Designing a minibinder against the formaldehyde-activating enzyme GFA

The target is glutathione-dependent formaldehyde-activating GFA from Pseudomonadota, or possibly one domain of it: MTQDYTGSCLCGAIAFELTGDIAAFFLCYCSRCRKGTGSAHAANLFAPDALIYWTRGAEHLRQYQHNNSRHCRSFCPTCASPMPQVQPDCIVIPAGCLDQVPEVPISAGICWSDRAKWVDGIAAADKTDGLPQNHSRR

The starting design is a helical minibinder of 78 residues: NPRLEQFLFYAKRFIKLVKEGKSLKRIKRIFRGLEKFFKKLEKKGLSEKEMKKLYKEFDKVVKVYEKFVKKNKDFNKQ

Predicted starting complex, target first:
Amino acid sequence: MTQDYTGSCLCGAIAFELTGDIAAFFLCYCSRCRKGTGSAHAANLFAPDALIYWTRGAEHLRQYQHNNSRHCRSFCPTCASPMPQVQPDCIVIPAGCLDQVPEVPISAGICWSDRAKWVDGIAAADKTDGLPQNHSRR
Amino acid sequence: NPRLEQFLFYAKRFIKLVKEGKSLKRIKRIFRGLEKFFKKLEKKGLSEKEMKKLYKEFDKVVKVYEKFVKKNKDFNKQ
């Protein structure tokens, strides 16, 4: 059966429902995706057969189109949260804006050779259940 | 109305996918999503002009869907 998802931006000005299956979950390590997220990658769900219903604030959305690429971002201008991008053939959903865990596993890390080298250290880095002990105390 | 514009976009895309011969399973799934979207829009208090456009486009979607489903069932029976 078709899966329903909900999501929103951090500040709540924009909210949506997504109806349909997610076909792929990619982590893209290209430089454009790193600059677009300010992080190691962009984590995007691809849903060519899904439909999006904006429950709040659709008119608030802003777009950035990078002129020499297919790189396009939708975002909330108030809180900067990335938001779903409706493309001609697909809905592209930043995984972090969904309220539910996507029912698909990560399909691949793509553009892997372009990754920032510090990505290779993530597995070995300490993992804490909150802020680091010294930081959370001071 | 941005929600109406999104519905019109999905309706056009649905018709294109039917013409491209996508599987019955995919077409049924997409239609169910369009039907949910239509029902939500019916409740939004659209203007009379907007309601006429919504019903016109959804009627087209339903006709395309029913013809596609019938064609695929007839093929499978033979």

The site consists mainly of strands and loops, including the target's stretches from Ala47 to Trp54 and Val86 to Ile91. Every structure and binding outcome here is a computed prediction, not a measurement. Each mutant is compared with the parent sequence, the best design so far, and residues belong to the binder unless assigned to the target.

1. Problem: The starting design has no reliable placement on the target, so its residues have no known partners. What does F9L+Y10H do in helix 1? Solution: The mutant scores level with the parent sequence. Shrinking both aromatic side chains leaves the placement unresolved.

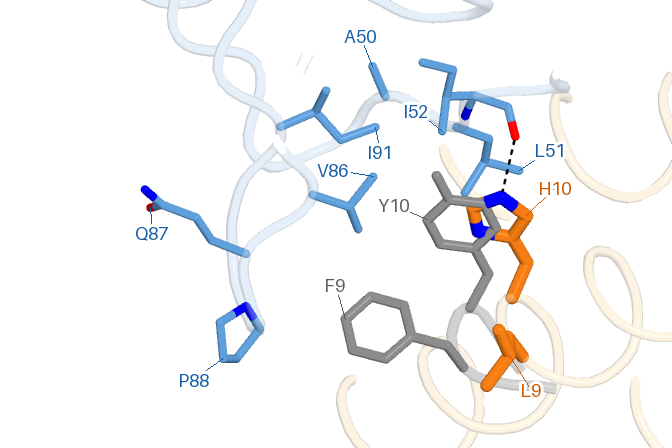
F9L+Y10H near target Leu51, Ile52 and Val86, with old side chains gray, new ones orange and target residues blue. In every panel, a dashed line is a polar contact in that particular model; the discussion ignores those that don't recur across predictions.

2. Problem: How does R13Q+F37L fare, removing a charge from helix 1 and a ring from helix 2? Solution: It scores below the parent sequence. There is still no dependable pose to explain why.

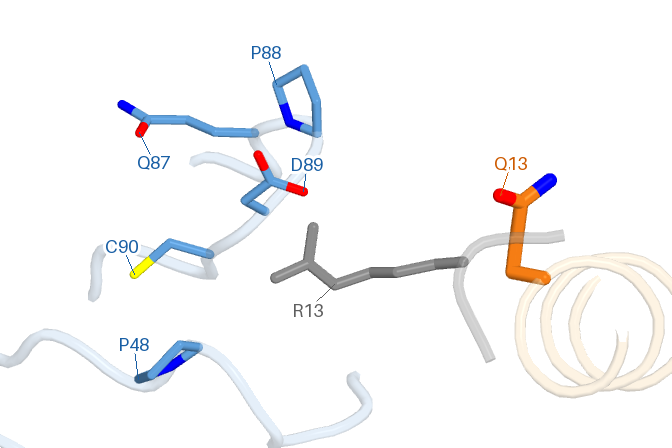
R13Q near target Pro48, Pro88 and Asp89.

3. Problem: What if R3W+R32Y turns an arginine in each of those helices into an aromatic residue? Solution: The result is about the same, and the added rings establish no clear binding mode.

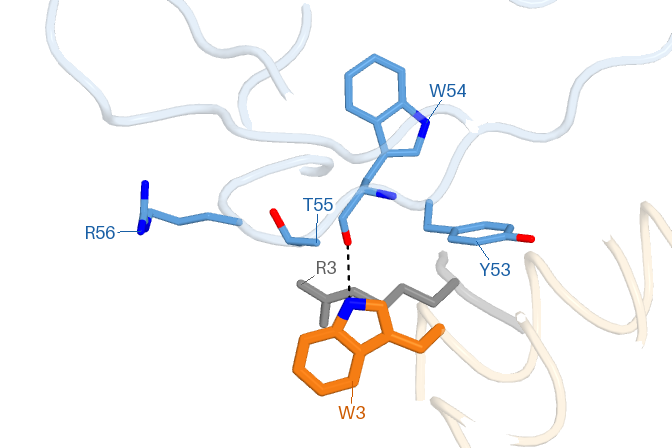
R3W near target Tyr53 and Trp54.

4. Problem: R13V+K40W trades positive charges in helices 1 and 2 for hydrophobic groups. What follows? Solution: This mutant scores below the parent sequence. With its position uncertain, the cause is too.

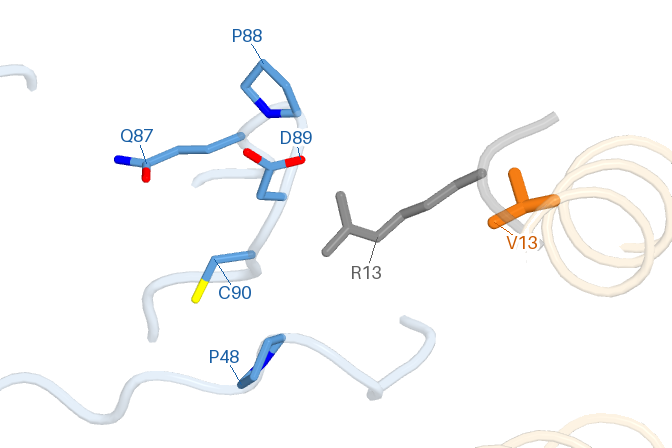
R13V near target Pro48, Pro88 and Asp89.

5. Problem: Does reversing a charge in helix 3 with K60E matter? Solution: The two designs score alike. Glu60 makes no consistent contact with the target.

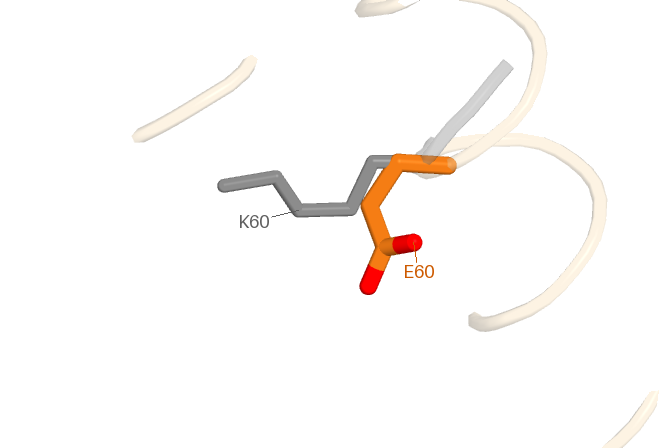
K60E, with no target residue close enough to draw.

6. Problem: What comes of Y10H+R29K, which pairs the smaller ring in helix 1 with a conservative replacement in helix 2? Solution: Little changes and no firm pose emerges, so the starting design remains the parent sequence.

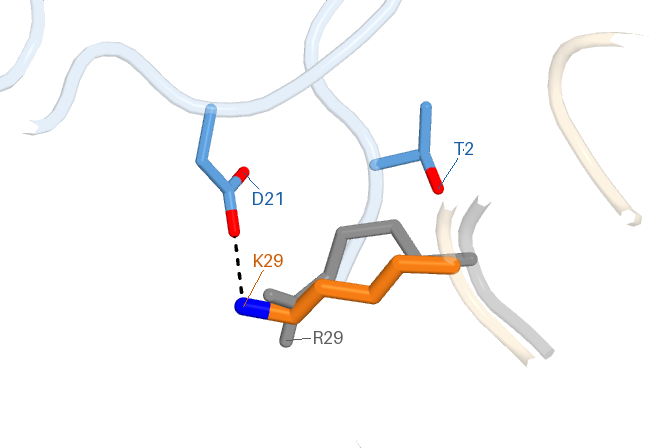
R29K near target Thr2 and Asp21.

7. Problem: Arg3, at the start of helix 1, has no established partner. What does R3N do? Solution: The mutant scores far above the parent sequence and takes its place. The binder now has a defined pose, with Asn3 resting against target Tyr53 and Trp54 and hydrogen-bonding to the latter's backbone. A short polar side chain probably fits this strand edge better than bulky arginine or tryptophan.

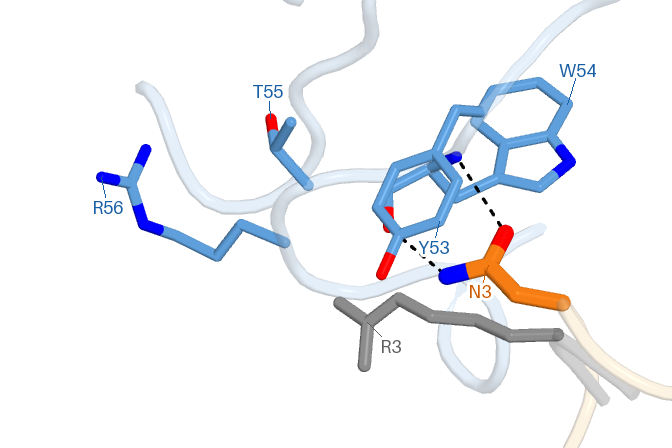
R3N near target Tyr53 and Trp54.

8. Problem: Tyr10 lies against target Leu51 and hydrogen-bonds to the backbone of target Ile52, while Arg26 forms a salt bridge with target Asp49. How does Y10T+R26E fare? Solution: It scores far below the parent sequence. Thr10 still touches Leu51 but loses the hydrogen bond, and Glu26 has no lasting contact. Both the shorter reach and the new acid near Asp49 could be responsible.

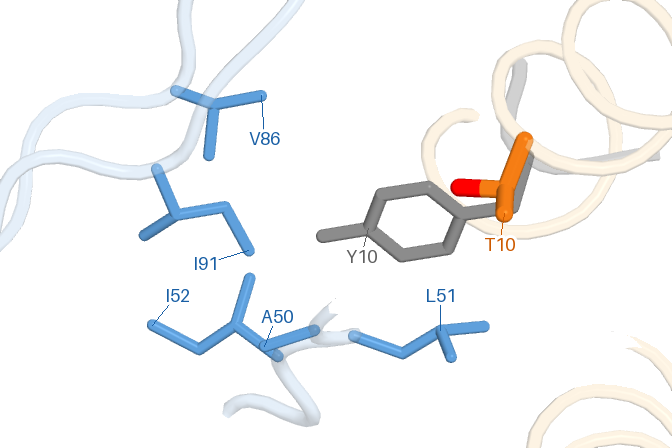
Y10T near target Leu51, Ile52 and Val86.

9. Problem: Arg13 hydrogen-bonds to the backbone of target Pro48 and Asp89. What happens when Y10L+R13Y changes both it and Tyr10? Solution: The mutant falls far below the parent sequence, and the pose becomes uncertain again. Leucine cannot supply tyrosine's hydroxyl, nor tyrosine arginine's multiple hydrogen-bond donors, so either loss may unseat helix 1.

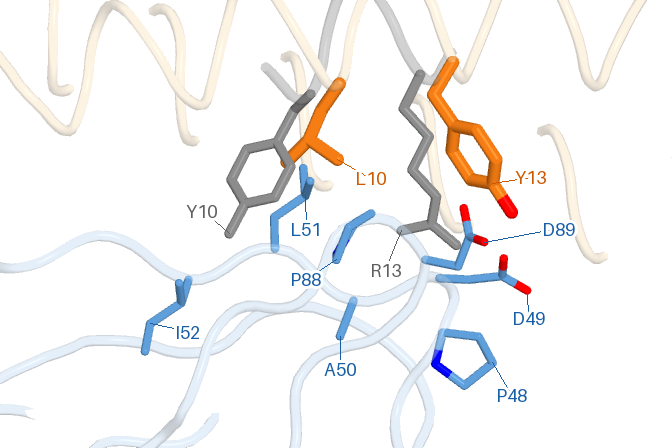
Y10L+R13Y near target Pro48, Leu51, Ile52 and Asp89.

10. Problem: In helix 2, Lys36 pairs with target Asp4, while Lys40 pairs with target Glu17 and touches target Tyr53. What does K36D+K40L do? Solution: It scores below the parent sequence. Leu40 keeps the Tyr53 contact, but both salt bridges vanish and Asp36 finds no regular partner. This acidic patch probably disfavors the shift toward negative charge.

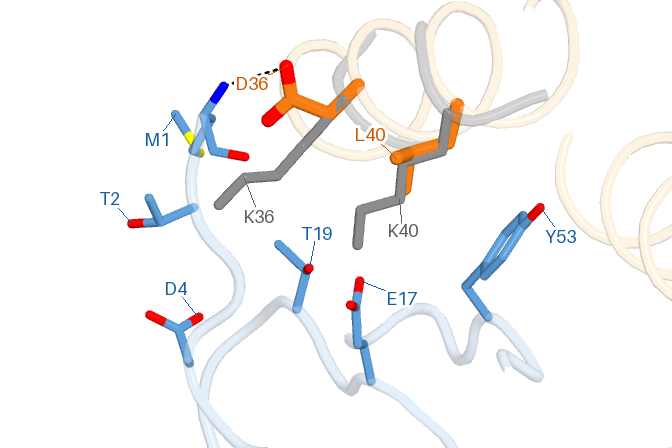
K36D+K40L near target Asp4, Glu17 and Tyr53.

11. Problem: Lys44 in helix 2 leans on target Tyr53. What is the effect of K44W? Solution: The mutant scores below the parent sequence. Trp44 meets the same tyrosine and gains no other partner; the contacts do not explain the drop.

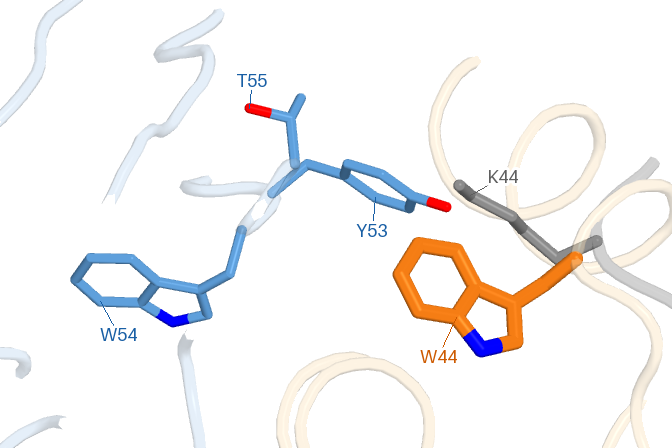
K44W near target Tyr53 and Trp54.

12. Problem: Phe37 covers target Leu51 and Tyr53, and Lys36 pairs with target Asp4. How does K36F+F37Y compare? Solution: It scores about level, and the parent sequence stays. Phe36 gives up the salt bridge and lies against target Met1, Thr2 and Gln3, while Tyr37 adds a hydrogen bond to the target's Ile52 backbone. Arg29 picks up Asp4, but Phe9 leaves target Val86. Gains and losses may cancel.

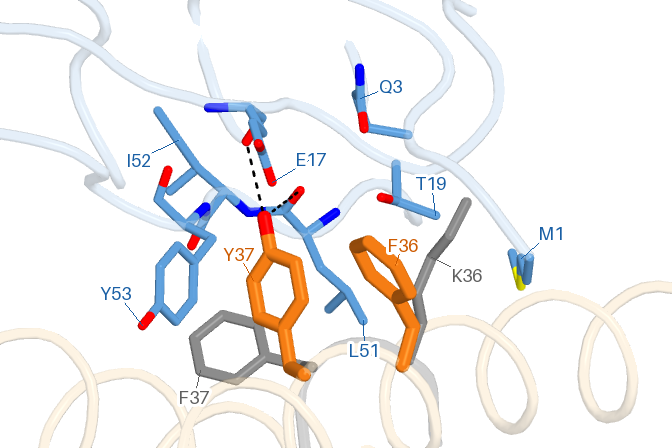
K36F+F37Y near target Met1, Gln3, Leu51, Ile52 and Tyr53.

13. Problem: Gln6 in helix 1 only grazes target Ile52, Trp54 and Val86. What does Q6H do? Solution: The score is essentially unchanged, and the replacement is not kept. His6 hydrogen-bonds to Trp54 and nestles against it and Val86. Elsewhere, Tyr10 reaches target Ile91, and Arg13 exchanges target Asp89 for the backbone of target Ala50. Added contacts need not improve predicted binding.

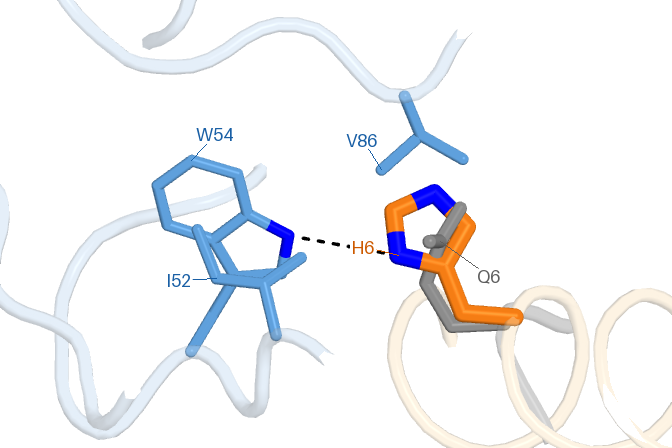
Q6H near target Ile52, Trp54 and Val86.

14. Problem: Asn3 holds the target's Trp54 backbone, and Phe37 sits on target Leu51 and Tyr53. What about N3Y+F37Y? Solution: This mutant scores far below the parent sequence. Tyr3 touches target Trp54 and Ala58 without the hydrogen bond, Tyr37 retains only Tyr53, and Arg26 loses its packing against target Asp49. Since Tyr37 was tolerated alongside Phe36, bulk at position 3 is the likelier cause.

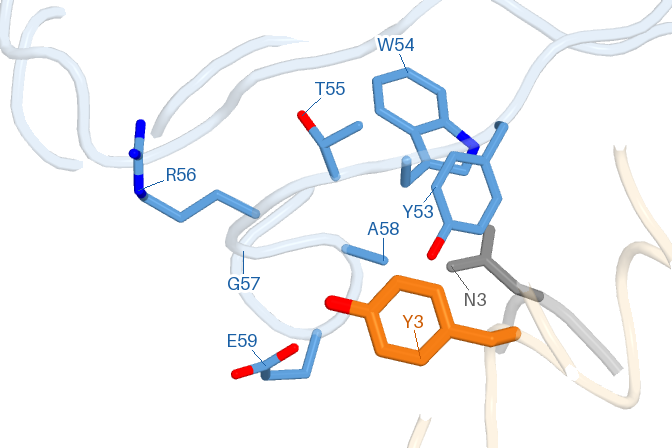
N3Y near target Tyr53, Trp54 and Ala58.

15. Problem: Phe9 contacts target Val86 and Pro88, one helical turn from the loosely engaged Gln6. What does Q6H+F9I give? Solution: It scores above the parent sequence and succeeds it. His6 again hydrogen-bonds to target Trp54, Ile9 rests on Val86, and Tyr10 gains target Val86 and Ile91, though Arg13 loses its hydrogen bond to target Asp89. Because Q6H alone was neutral, Ile9 makes the difference in this pairing, perhaps by letting helix 1 settle closer.

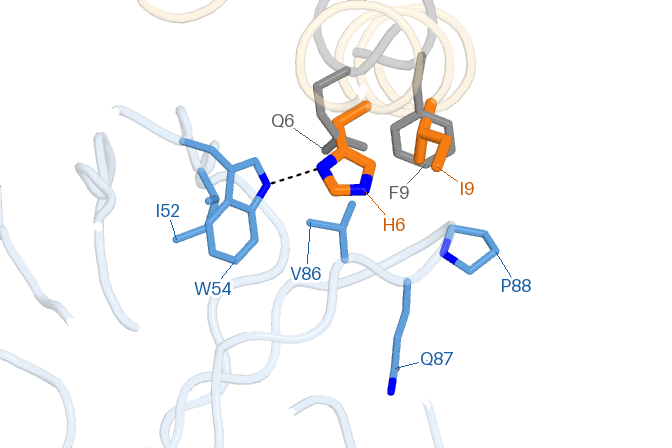
Q6H+F9I near target Trp54, Val86 and Pro88.

16. Problem: Pro2 touches target Ala58, and Lys44 now only brushes target Tyr53. How does P2L+K44E fare? Solution: The mutant scores above the parent sequence, and both replacements carry forward. Leu2 spans target Trp54 and Ala58, Glu44 packs against Tyr53 and hydrogen-bonds to it, and Arg13 gains the backbone of target Asp49. Wider hydrophobic coverage, an acceptor for the tyrosine hydroxyl, or both may explain the gain.

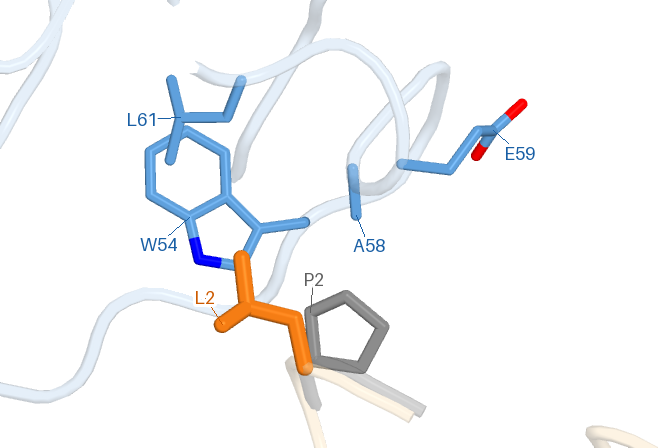
P2L near target Trp54, Ala58 and Leu61.

17. Problem: Arg13 now hydrogen-bonds to the backbone of target Pro48, Asp49 and Ala50, and Lys16 forms a salt bridge with target Asp89. What does R13Y+K16R do? Solution: It scores far below the parent sequence. Arg16 preserves the salt bridge. Tyr13 touches Pro48 and Asp89 and hydrogen-bonds to Asp49, but the backbone network disappears, which is probably the main cost.

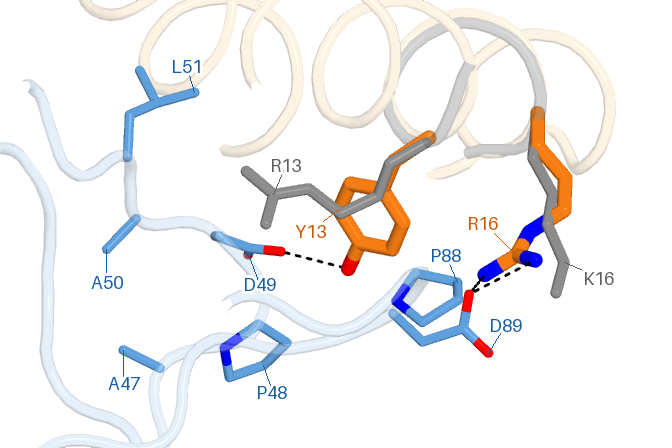
R13Y+K16R near target Pro48, Asp49, Ala50 and Asp89.

The best design is mutant 16, carrying P2L+R3N+Q6H+F9I+K44E. It scores far above the start and has a confidently predicted interface: NLNLEHFLIYAKRFIKLVKEGKSLKRIKRIFRGLEKFFKKLEKEGLSEKEMKKLYKEFDKVVKVYEKFVKKNKDFNKQ

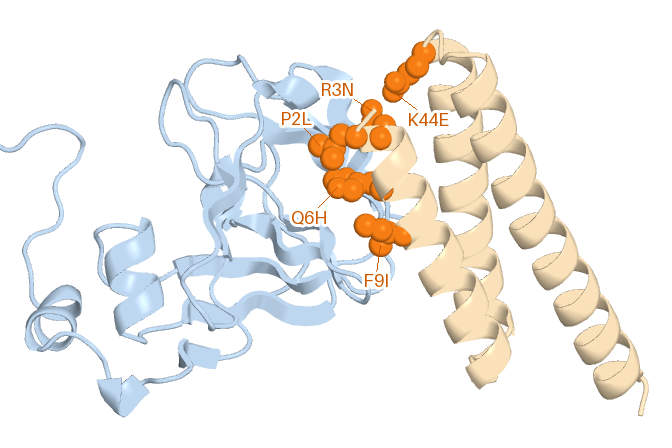
The final complex, with the target pale blue, the binder pale orange and side chains that differ from the start as orange spheres.

What does this target want? In helix 1, the predictions favor a small polar Asn3 at the target's Trp54 backbone, Tyr10 reaching its Ile52 backbone, and Arg13 donating hydrogen bonds to its Pro48–Ala50 loop. Leu2, His6 and Ile9 cover the target's Trp54, Ala58, Val86 and Pro88. In helix 2, hydrophobic Leu34 and aromatic Phe37 lie on target Leu51, while Glu44 offers target Tyr53 an acceptor. Around this core, positive side chains meet the target's acids: Lys16 with Asp89, Arg26 with Asp49, Arg29 with Asp21 and Lys40 with Glu17.

The predictions argue against bulky residues at position 3, tryptophan at 44, replacing Tyr10 or Arg13, and acids at 26 or 36. Most of these warnings come from paired replacements, so the share of each position remains an inference.